The target is a chorismate mutase family protein from the Terrabacteria group. Its binding site was largely helical, with a loop along one edge, and the binder was a nanobody, numbered here sequentially along its chain.

Target sequence: MPVGNTAPLEALRGELDRIDEQLLDIIRRRIECCVRIADHKRENGVPMMQPHRIGIVQQRAAEYGAAHHVDRDFLRRLYEVIIEETCRVEDLVIAGDIAFPATGGGSIPE

Starting nanobody: QVQLQESGGGLVQAGGSLRLSCAASGSLGFNYRMGWYRQAPGKQRELVAAIYSLGTINYANSVKGRFTISRDNAANTVYLQMNSLKPEDTAVYYCNVKLKDDRLDYIDYWGQGTQVTVSS

Predicted structure:
């Protein structure tokens, strides 16, 4: 590729930037939803998972990856990260160690 | 099914140290958290320390700097090193394994508890 021909690459980088913004926003919204679920559990009780559901979400992610040409192991690891963070946030909310603002503007605890 | 076997509790003088161990038998699968809770007489059970599946660690504020949680993945064993113990650390300490999904549903497994008594 000629060094001076960067306009198509810049357009692709722009598209990636927009996708990354959407990705970050979706992750934020997912965490906020999990905070609302944790608040509900703190106030009203906690549903129990049945043993047969263990690993279901990671398996579903792997199946999606196989169907859509995204690496299965990558999606499995991605959901492990997501679930770890939501478990951490839930522990803090239930323990009463965190106050979250109203929905749509929440801070993510450290 | 997961079974938890705790050890290491006992009587210790203030300023002393104890190390708790908890061995998990059975398959933990994926998305699990291991941790220690404690319950003093007349109080609610509280989370003391947790280590999450990818190695992130959380401590209760009352034990930060004094307690250290660690894990031996090959042995499915979690440890709680308790240094600079105070009489207010006196409690029954419970090992806990929590299996969790992406919808915040969970299964808890609990140990039988081990008594830690810190005398002044």
């Amino acid at each position: 590729m000629p060094v001076g021909n960067t306009a198509p690459l810049e357009a692709l980088r722009g598209e990636l930037d927009r996708i990354d913004e959407q990705l970050l926003d979706i992750i934020r919204r997912r965490i906020e939803c999990c905070v609302r679920i944790a608040d509900h559990k703190r106030e009203n009780g906690v549903p129990m998972m049945q043993p047969h559901r263990i690993g279901i979400v990671q398996q579903r992610a792997a199946e999606y990856g196989a169907a859509h040409h995204v690496d299965r192991d990558f999606l499995r690891r991605l959901y492990e990260v997501i679930i770890e963070e939501t478990c951490r946030v839930e522990d803090l909310v239930i323990a009463g160690d965190i106050a979250f603002p109203a929905t749509g503007g929440g801070s993510i605890p450290e | 099914q997961v079974q938890l076997q705790e050890s290491g509790g006992g009587l210790v003088q203030a300023g002393g140290s104890l190390r708790l161990s908890c061995a998990a038998s059975g398959s933990l699968g994926f998305n699990y958290r291991m941790g220690w809770y404690r319950q003093a007489p007349g109080k609610q059970r509280e989370l003391v320390a947790a280590i999450y599946s990818l190695g992130t660690i959380n401590y209760a504020n009352s034990v930060k700097g004094r307690f250290t949680i660690s894990r031996d993945n090959a042995a499915n064993t979690v440890y709680l090193q308790m240094n600079s113990l105070k009489p207010e650390d006196t409690a029954v300490y419970y090992c806990n394994v929590k299996l969790k999904d992406d919808r915040l549903d969970y299964i808890d497994y609990w140990g039988q508890g081990t008594q830690v008594t810190v005398s002044s």

At the outset, the binder's CDR1 and CDR2 lay mainly along the acidic target helix running from Glu80 to Asp91, while CDR3 reached toward the target's Arg30, Lys41 and Met49. All structures and effects described here are model predictions, and none was tested experimentally.

## Mutant 1: Y52E

Y52E appeared to impair predicted binding. The binder's Tyr52, in CDR2, had lain across target Glu84, Cys87, Arg88 and Asp91, hydrogen-bonding to the last. The mutant could not be placed reliably, perhaps because it lost the ring's broad surface and brought a carboxylate to an acidic patch.

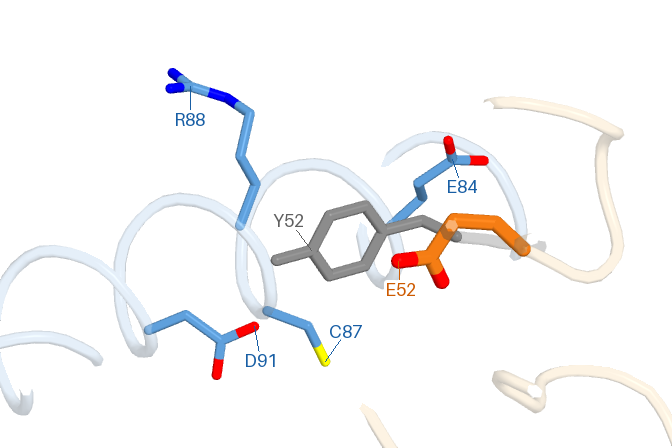
Y52E beside target Glu84, Cys87, Arg88 and Asp91, with the old side chain gray, the new one orange and target residues blue. Each close-up shows one of several predicted models, with close polar atoms joined by dashes; the description keeps to bonds found in a majority of the models.

## Mutant 2: I107V

Introducing I107V left predicted affinity about the same. In CDR3, isoleucine had rested against target Met49 and Ile54, whereas valine met Met48 and Met49. One hydrophobic contact seemingly replaced another, and the starting design remained the current lead.

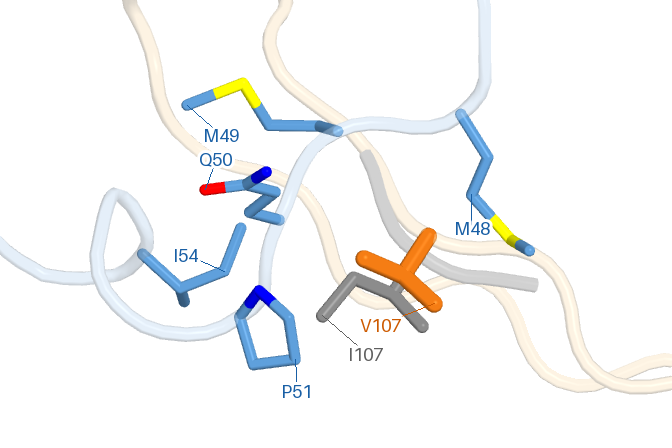
I107V with target Met48, Met49, Gln50, Pro51 and Ile54.

## Mutant 3: D101E

D101E was an affinity-neutral change in the modelled complex. The binder's Asp101, in CDR3, had touched only target Met49. The longer glutamate also reached target Arg53, Ile54 and Gly55, and hydrogen-bonded to the backbone from Gly55 to Val57. Those extra contacts brought no evident gain, and the substitution was not kept.

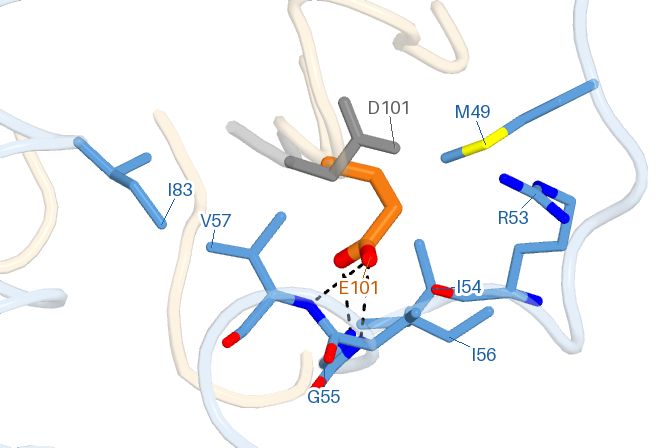
D101E near target Met49, Arg53, Ile54, Gly55 and Val57.

## Mutant 4: R33S

Predicted binding under R33S was impaired. Arg33, in the binder's CDR1, had leaned on target Cys87 and formed a salt bridge with Asp91. Serine has neither the reach nor the charge for that, which probably explains why no dependable complex emerged.

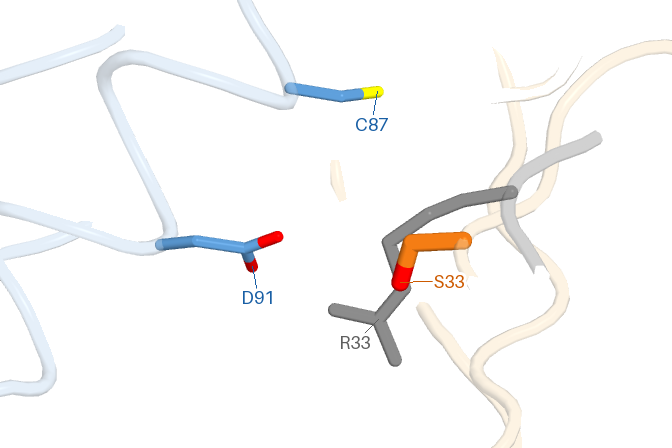
R33S with target Cys87 and Asp91.

## Mutant 5: N58E

N58E appeared to weaken binding in the model. The binder's Asn58, in CDR2, had only grazed target Leu92, yet the mutant's placement became uncertain. So faint a contact does not explain the result, though added negative charge may suit this acidic helix poorly.

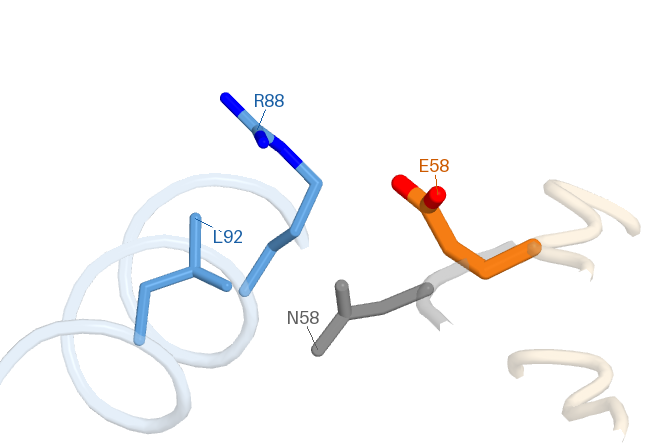
N58E with target Arg88 and Leu92.

## Mutant 6: R33H/D105E

Introducing R33H/D105E lowered predicted affinity and left the binding mode unresolved. Histidine, shorter and mostly neutral, was unlikely to preserve the salt bridge from binder Arg33 to target Asp91. In CDR3, glutamate kept the charge but altered the reach of Asp105, which had touched target Met49 and paired with Arg53. Either could have been responsible.

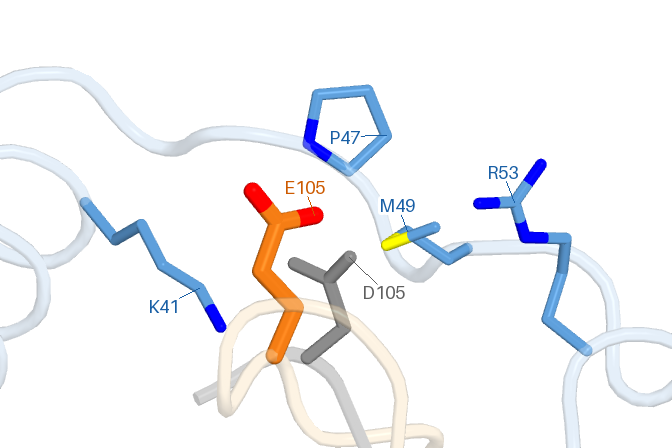
D105E with target Lys41, Pro47, Met49 and Arg53.

## Mutant 7: S53E/D105Q

S53E/D105Q was computed to be an affinity-reducing change, with no convincing arrangement on the target. The binder's Ser53, in CDR2, had brushed target Glu84, so glutamate there risked repulsion. Glutamine at binder position 105 removed the charge that had paired with target Arg53. The two effects could not be separated.

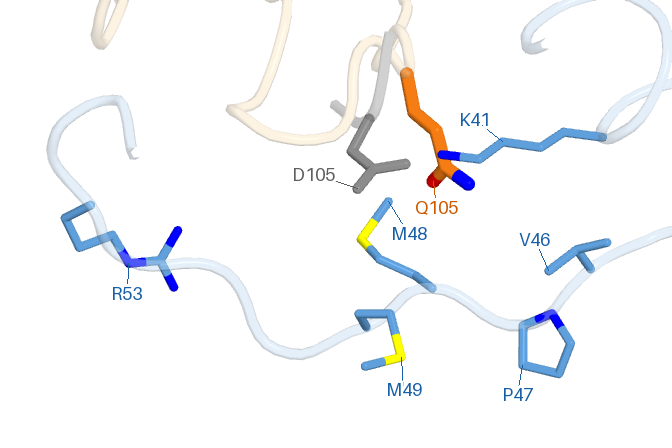
D105Q near target Lys41, Val46, Met49 and Arg53.

## Mutant 8: L54K

Binding under L54K was predicted to suffer, and the mutant found no clear position. The binder's Leu54, in CDR2, had nestled against target Glu80, Val81 and Glu84, with a backbone hydrogen bond to Glu84. Lysine might seem attractive between glutamates, but the spot apparently preferred a compact hydrophobe against Val81 and the acids' aliphatic stems.

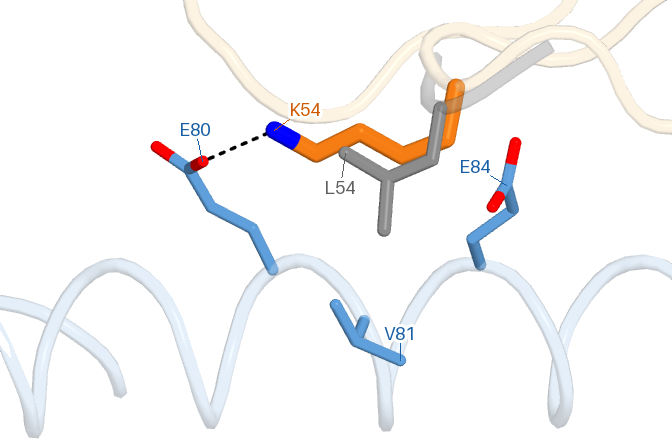
L54K with target Glu80, Val81 and Glu84.

## Mutant 9: Y52F/N58G

Y52F/N58G appeared to impair modelled binding, leaving the complex ill defined. Phenylalanine kept the ring of binder Tyr52 but lacked the hydroxyl for bonding to target Asp91, while glycine removed the side chain that had skimmed target Leu92. The hydroxyl may matter, but glycine could also have loosened CDR2.

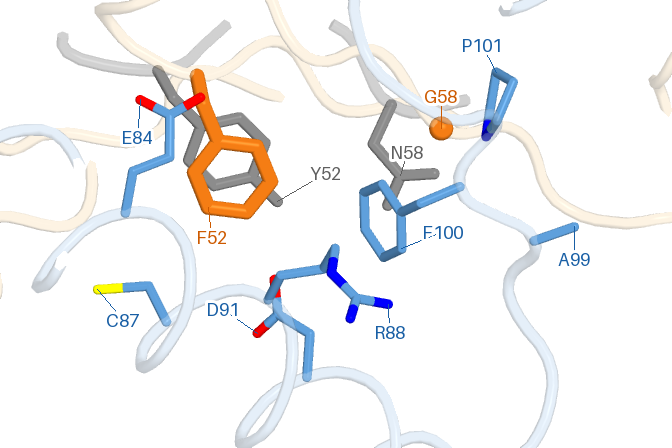
Y52F and N58G near target Glu84, Cys87, Arg88 and Asp91.

## Mutant 10: N31V

Introducing N31V reduced expected affinity. Asn31, in the binder's CDR1, had hydrogen-bonded to target Gln58 and rested on Ile83. The mutant had no trustworthy placement, suggesting that a branched, nonpolar side chain could not stand in for the small amide.

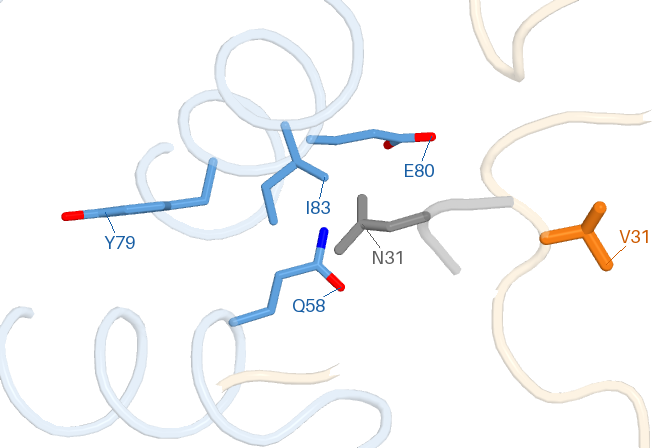
N31V laid onto the earlier design's pose, with target Gln58, Tyr79, Glu80 and Ile83.

## Mutant 11: L54F/I107E

In the predictions, L54F/I107E was an affinity-reducing change, again without a settled complex. Phenylalanine may have been too bulky for the place binder Leu54 held beside target Val81. Glutamate at binder position 107 put a charge where isoleucine had met target Met49 and Ile54. Neither was tried alone.

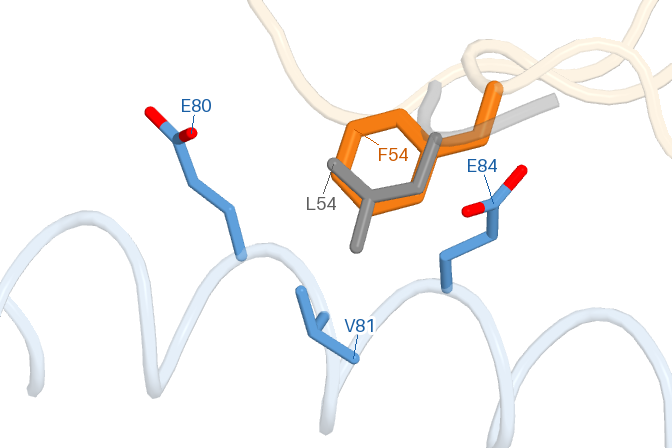
L54F with target Glu80, Val81 and Glu84.

## Mutant 12: Y52R/D101Q

Computed binding under Y52R/D101Q was impaired, and the binder's orientation was uncertain. Arginine offered a charge complementary to target Glu84 and Asp91, but gave up the tyrosine ring and risked repelling target Arg88. Glutamine neutralized binder position 101, next to target Met49. Losing tyrosine seemed the likelier cause, although the pairing left that open.

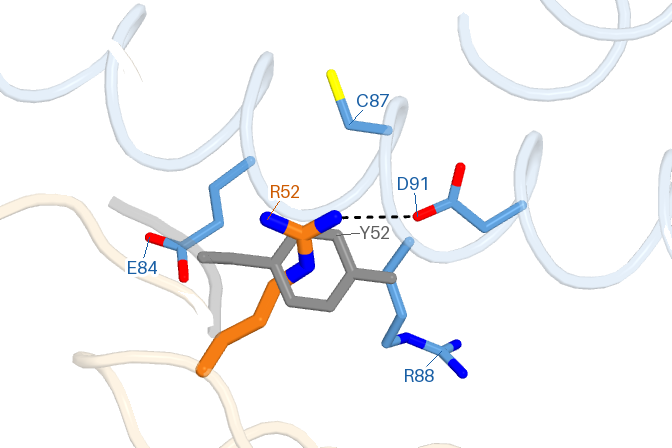
Y52R with target Glu84, Cys87, Arg88 and Asp91.

## Mutant 13: F30G/K100L

F30G/K100L appeared to have little effect on predicted binding. In CDR1, glycine gave up the faint contact of Phe30 with target Gln58. In CDR3, leucine lost the salt bridge from Lys100 to target Glu90, but kept Cys87 and added Ile83.

Elsewhere, binder Tyr106 gained target Cys87 and a hydrogen bond to Glu90, and binder Asn31 traded target Ile83 for a bond to the Glu80 backbone. Binder Arg33 left target Cys87, and binder Thr56 lost its bond to target Glu84. Gains and losses apparently balanced, and the starting design stayed the current lead.

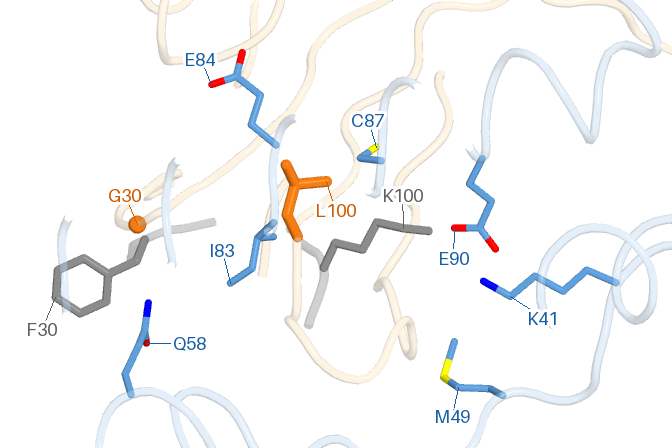
K100L and F30G near target Gln58, Ile83, Cys87 and Glu90.

## Mutant 14: D102A

Introducing D102A raised predicted affinity. Asp102, in the binder's CDR3, had sat against target Val57 and Ile83, with its backbone hydrogen-bonded to Arg30. Alanine kept all of this and added target Tyr79. A methyl group probably suited these hydrophobic surroundings better than a carboxylate, which is costly to strip of water.

Nearby, binder Tyr106 gained a hydrogen bond to the target's Val46 backbone, binder Ile107 shifted from target Met49 to Met48, and binder Asp105 lost its salt bridge with target Arg53. This mutant became the current lead.

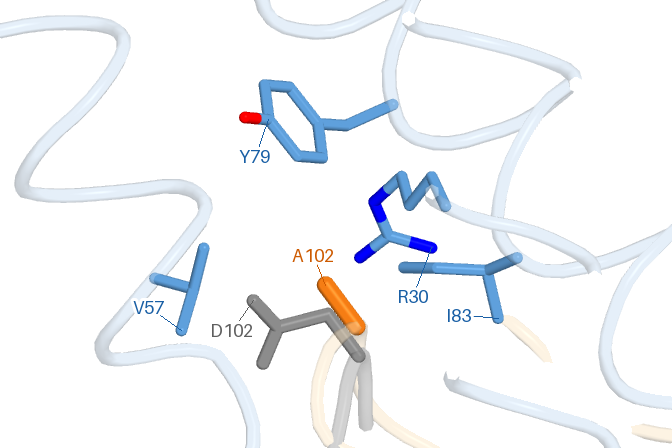
D102A with target Arg30, Val57, Tyr79 and Ile83.

## Mutant 15: Y52G

On the new lead, Y52G was predicted to be an affinity-reducing change, and no reliable complex formed in the model. Glycine removed the whole side chain spanning target Glu84 to Asp91. Every replacement tried at binder position 52 had now come with a loss, consistent with a need for tyrosine's shape and hydrogen bonding.

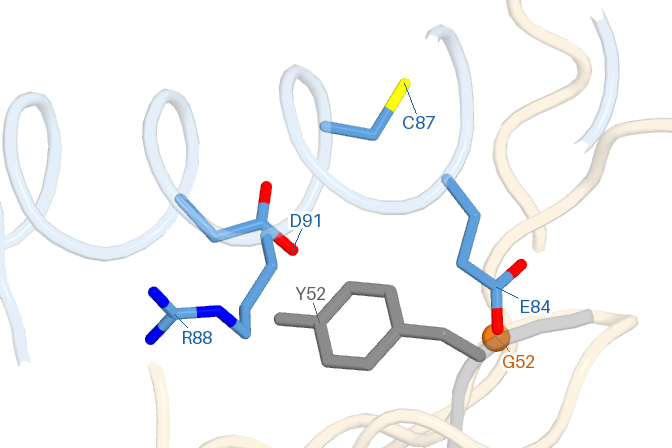
Y52G with target Glu84, Cys87, Arg88 and Asp91.

## Mutant 16: F30Y/T56Y

Modelled binding under F30Y/T56Y was weakened. The binder's Phe30 had no persistent target contact in the current lead, and tyrosine merely brushed target Glu80. In CDR2, Tyr56 lay against target Arg88 but gave up the hydrogen bond from Thr56 to target Glu84, while binder Ile107 regained target Met49. The lost bond was a plausible cause, though neither substitution was isolated.

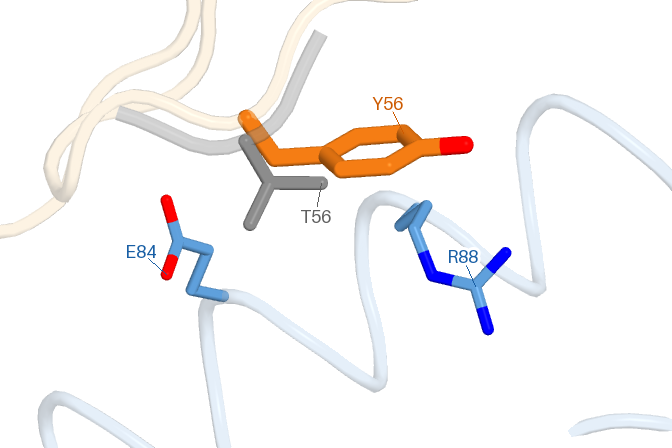
T56Y with target Glu84 and Arg88.

## Mutant 17: G55R

G55R appeared to impair computed binding, and the mutant could not be positioned with any certainty. The binder's Gly55 had hydrogen-bonded through its backbone to target Glu84. Despite arginine's complementary charge, this CDR2 turn may need a backbone conformation that glycine adopts most easily.

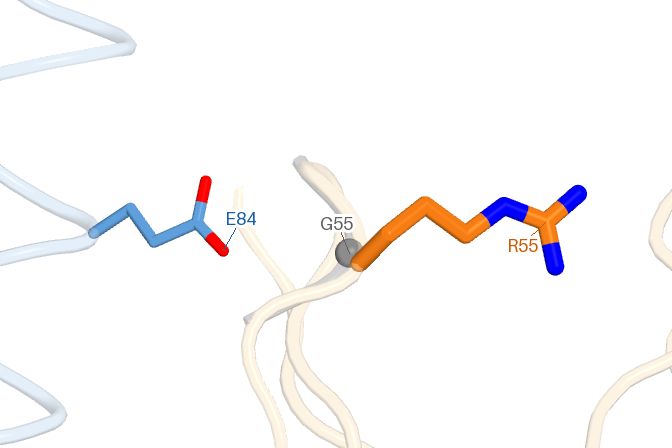
G55R with target Glu84.

## Mutant 18: K100T

Introducing K100T greatly raised predicted affinity. In the current lead, binder Lys100 had touched target Cys87 and paired with Glu90, but also sat close to the like-charged target Lys41. Threonine kept only the Cys87 contact, and binder Lys98 formed new salt bridges to target Glu90 and Asp91.

The shorter side chain probably relieved repulsion and made room for a better-placed lysine. Leucine had also removed the charge without a gain, so size may matter, although it was tried alongside F30G on the earlier lead. K100T joined D102A in the current lead.

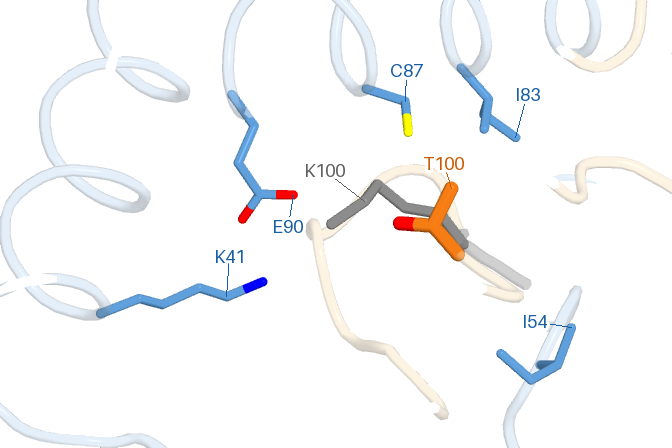
K100T with target Lys41, Ile54, Ile83, Cys87 and Glu90.

## Mutant 19: D101N/I107V

D101N/I107V was an affinity-enhancing change in the predicted complex. Whereas binder Asp101 had touched target Met49, asparagine lay against target Ile54 and Val57 and hydrogen-bonded to the Ile54 backbone. Binder Ile107 had contacted target Met49, Pro51 and Ile54, and valine kept only Pro51.

Binder Leu99 gained target Ile54, binder Tyr106 gained target Val46, and binder Ala102 lost target Val57. Binder Arg103 exchanged one like-charged target neighbor, Arg53, for another, Arg60. Valine alone had been neutral earlier, hinting that the small amide helped, but neither substitution was isolated on this lead. Both were kept.

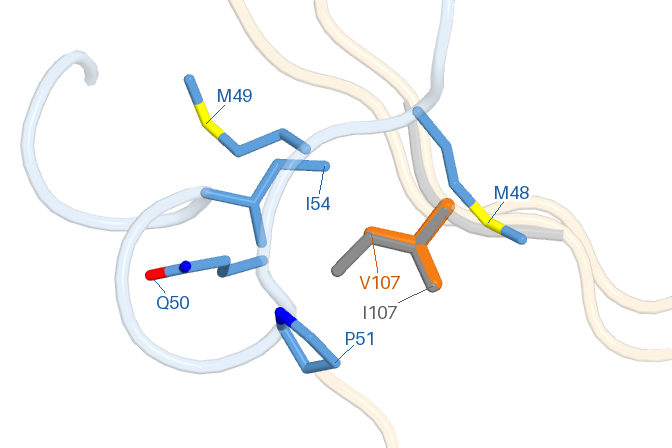
I107V alongside target Met48, Met49, Gln50, Pro51 and Ile54.

## What the target wants

The best design carried K100T/D101N/D102A/I107V, all in CDR3. It was predicted to bind far better than the start, though its modelled interface was only moderately certain.

Final nanobody: QVQLQESGGGLVQAGGSLRLSCAASGSLGFNYRMGWYRQAPGKQRELVAAIYSLGTINYANSVKGRFTISRDNAANTVYLQMNSLKPEDTAVYYCNVKLTNARLDYVDYWGQGTQVTVSS

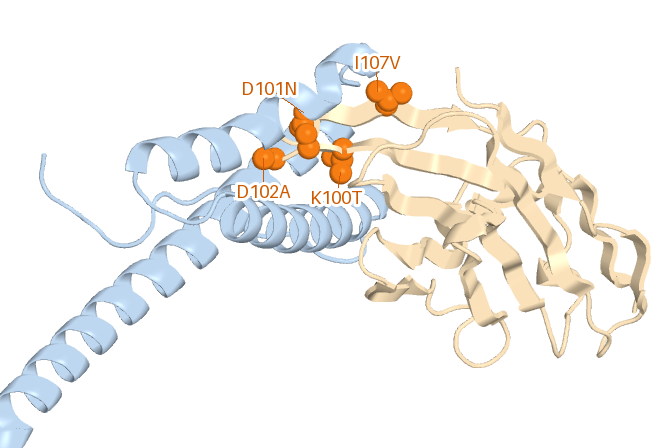
The whole final complex, with the target pale blue, the binder pale orange and side chains differing from the start shown as orange spheres.

Along the target's acidic helix, the predictions favored keeping the binder's original side chains: Arg33 and Tyr52 to engage target Asp91, Leu54 against target Val81, Gly55 and Thr56 to hydrogen-bond with target Glu84, and a small amide at binder position 31 beside target Ile83. They disfavored new acids in CDR2, and also lysine or arginine where leucine or glycine already fitted.

In CDR3, they favored small, uncharged residues: threonine at 100 against target Cys87, leaving binder Lys98 to pair with target Glu90 and Asp91; alanine at 102 against target Tyr79 and Ile83; and, less certainly, asparagine at 101 by target Ile54, together with valine at 107 by target Pro51. Binder Leu104 and Tyr106, never varied, supplied hydrophobic contact with target Cys34 and Ile37 and with the Val46 to Met49 loop, respectively. The features to avoid here appeared to be a positive charge near target Lys41 and a carboxylate in the hydrophobic patch around target Ile83.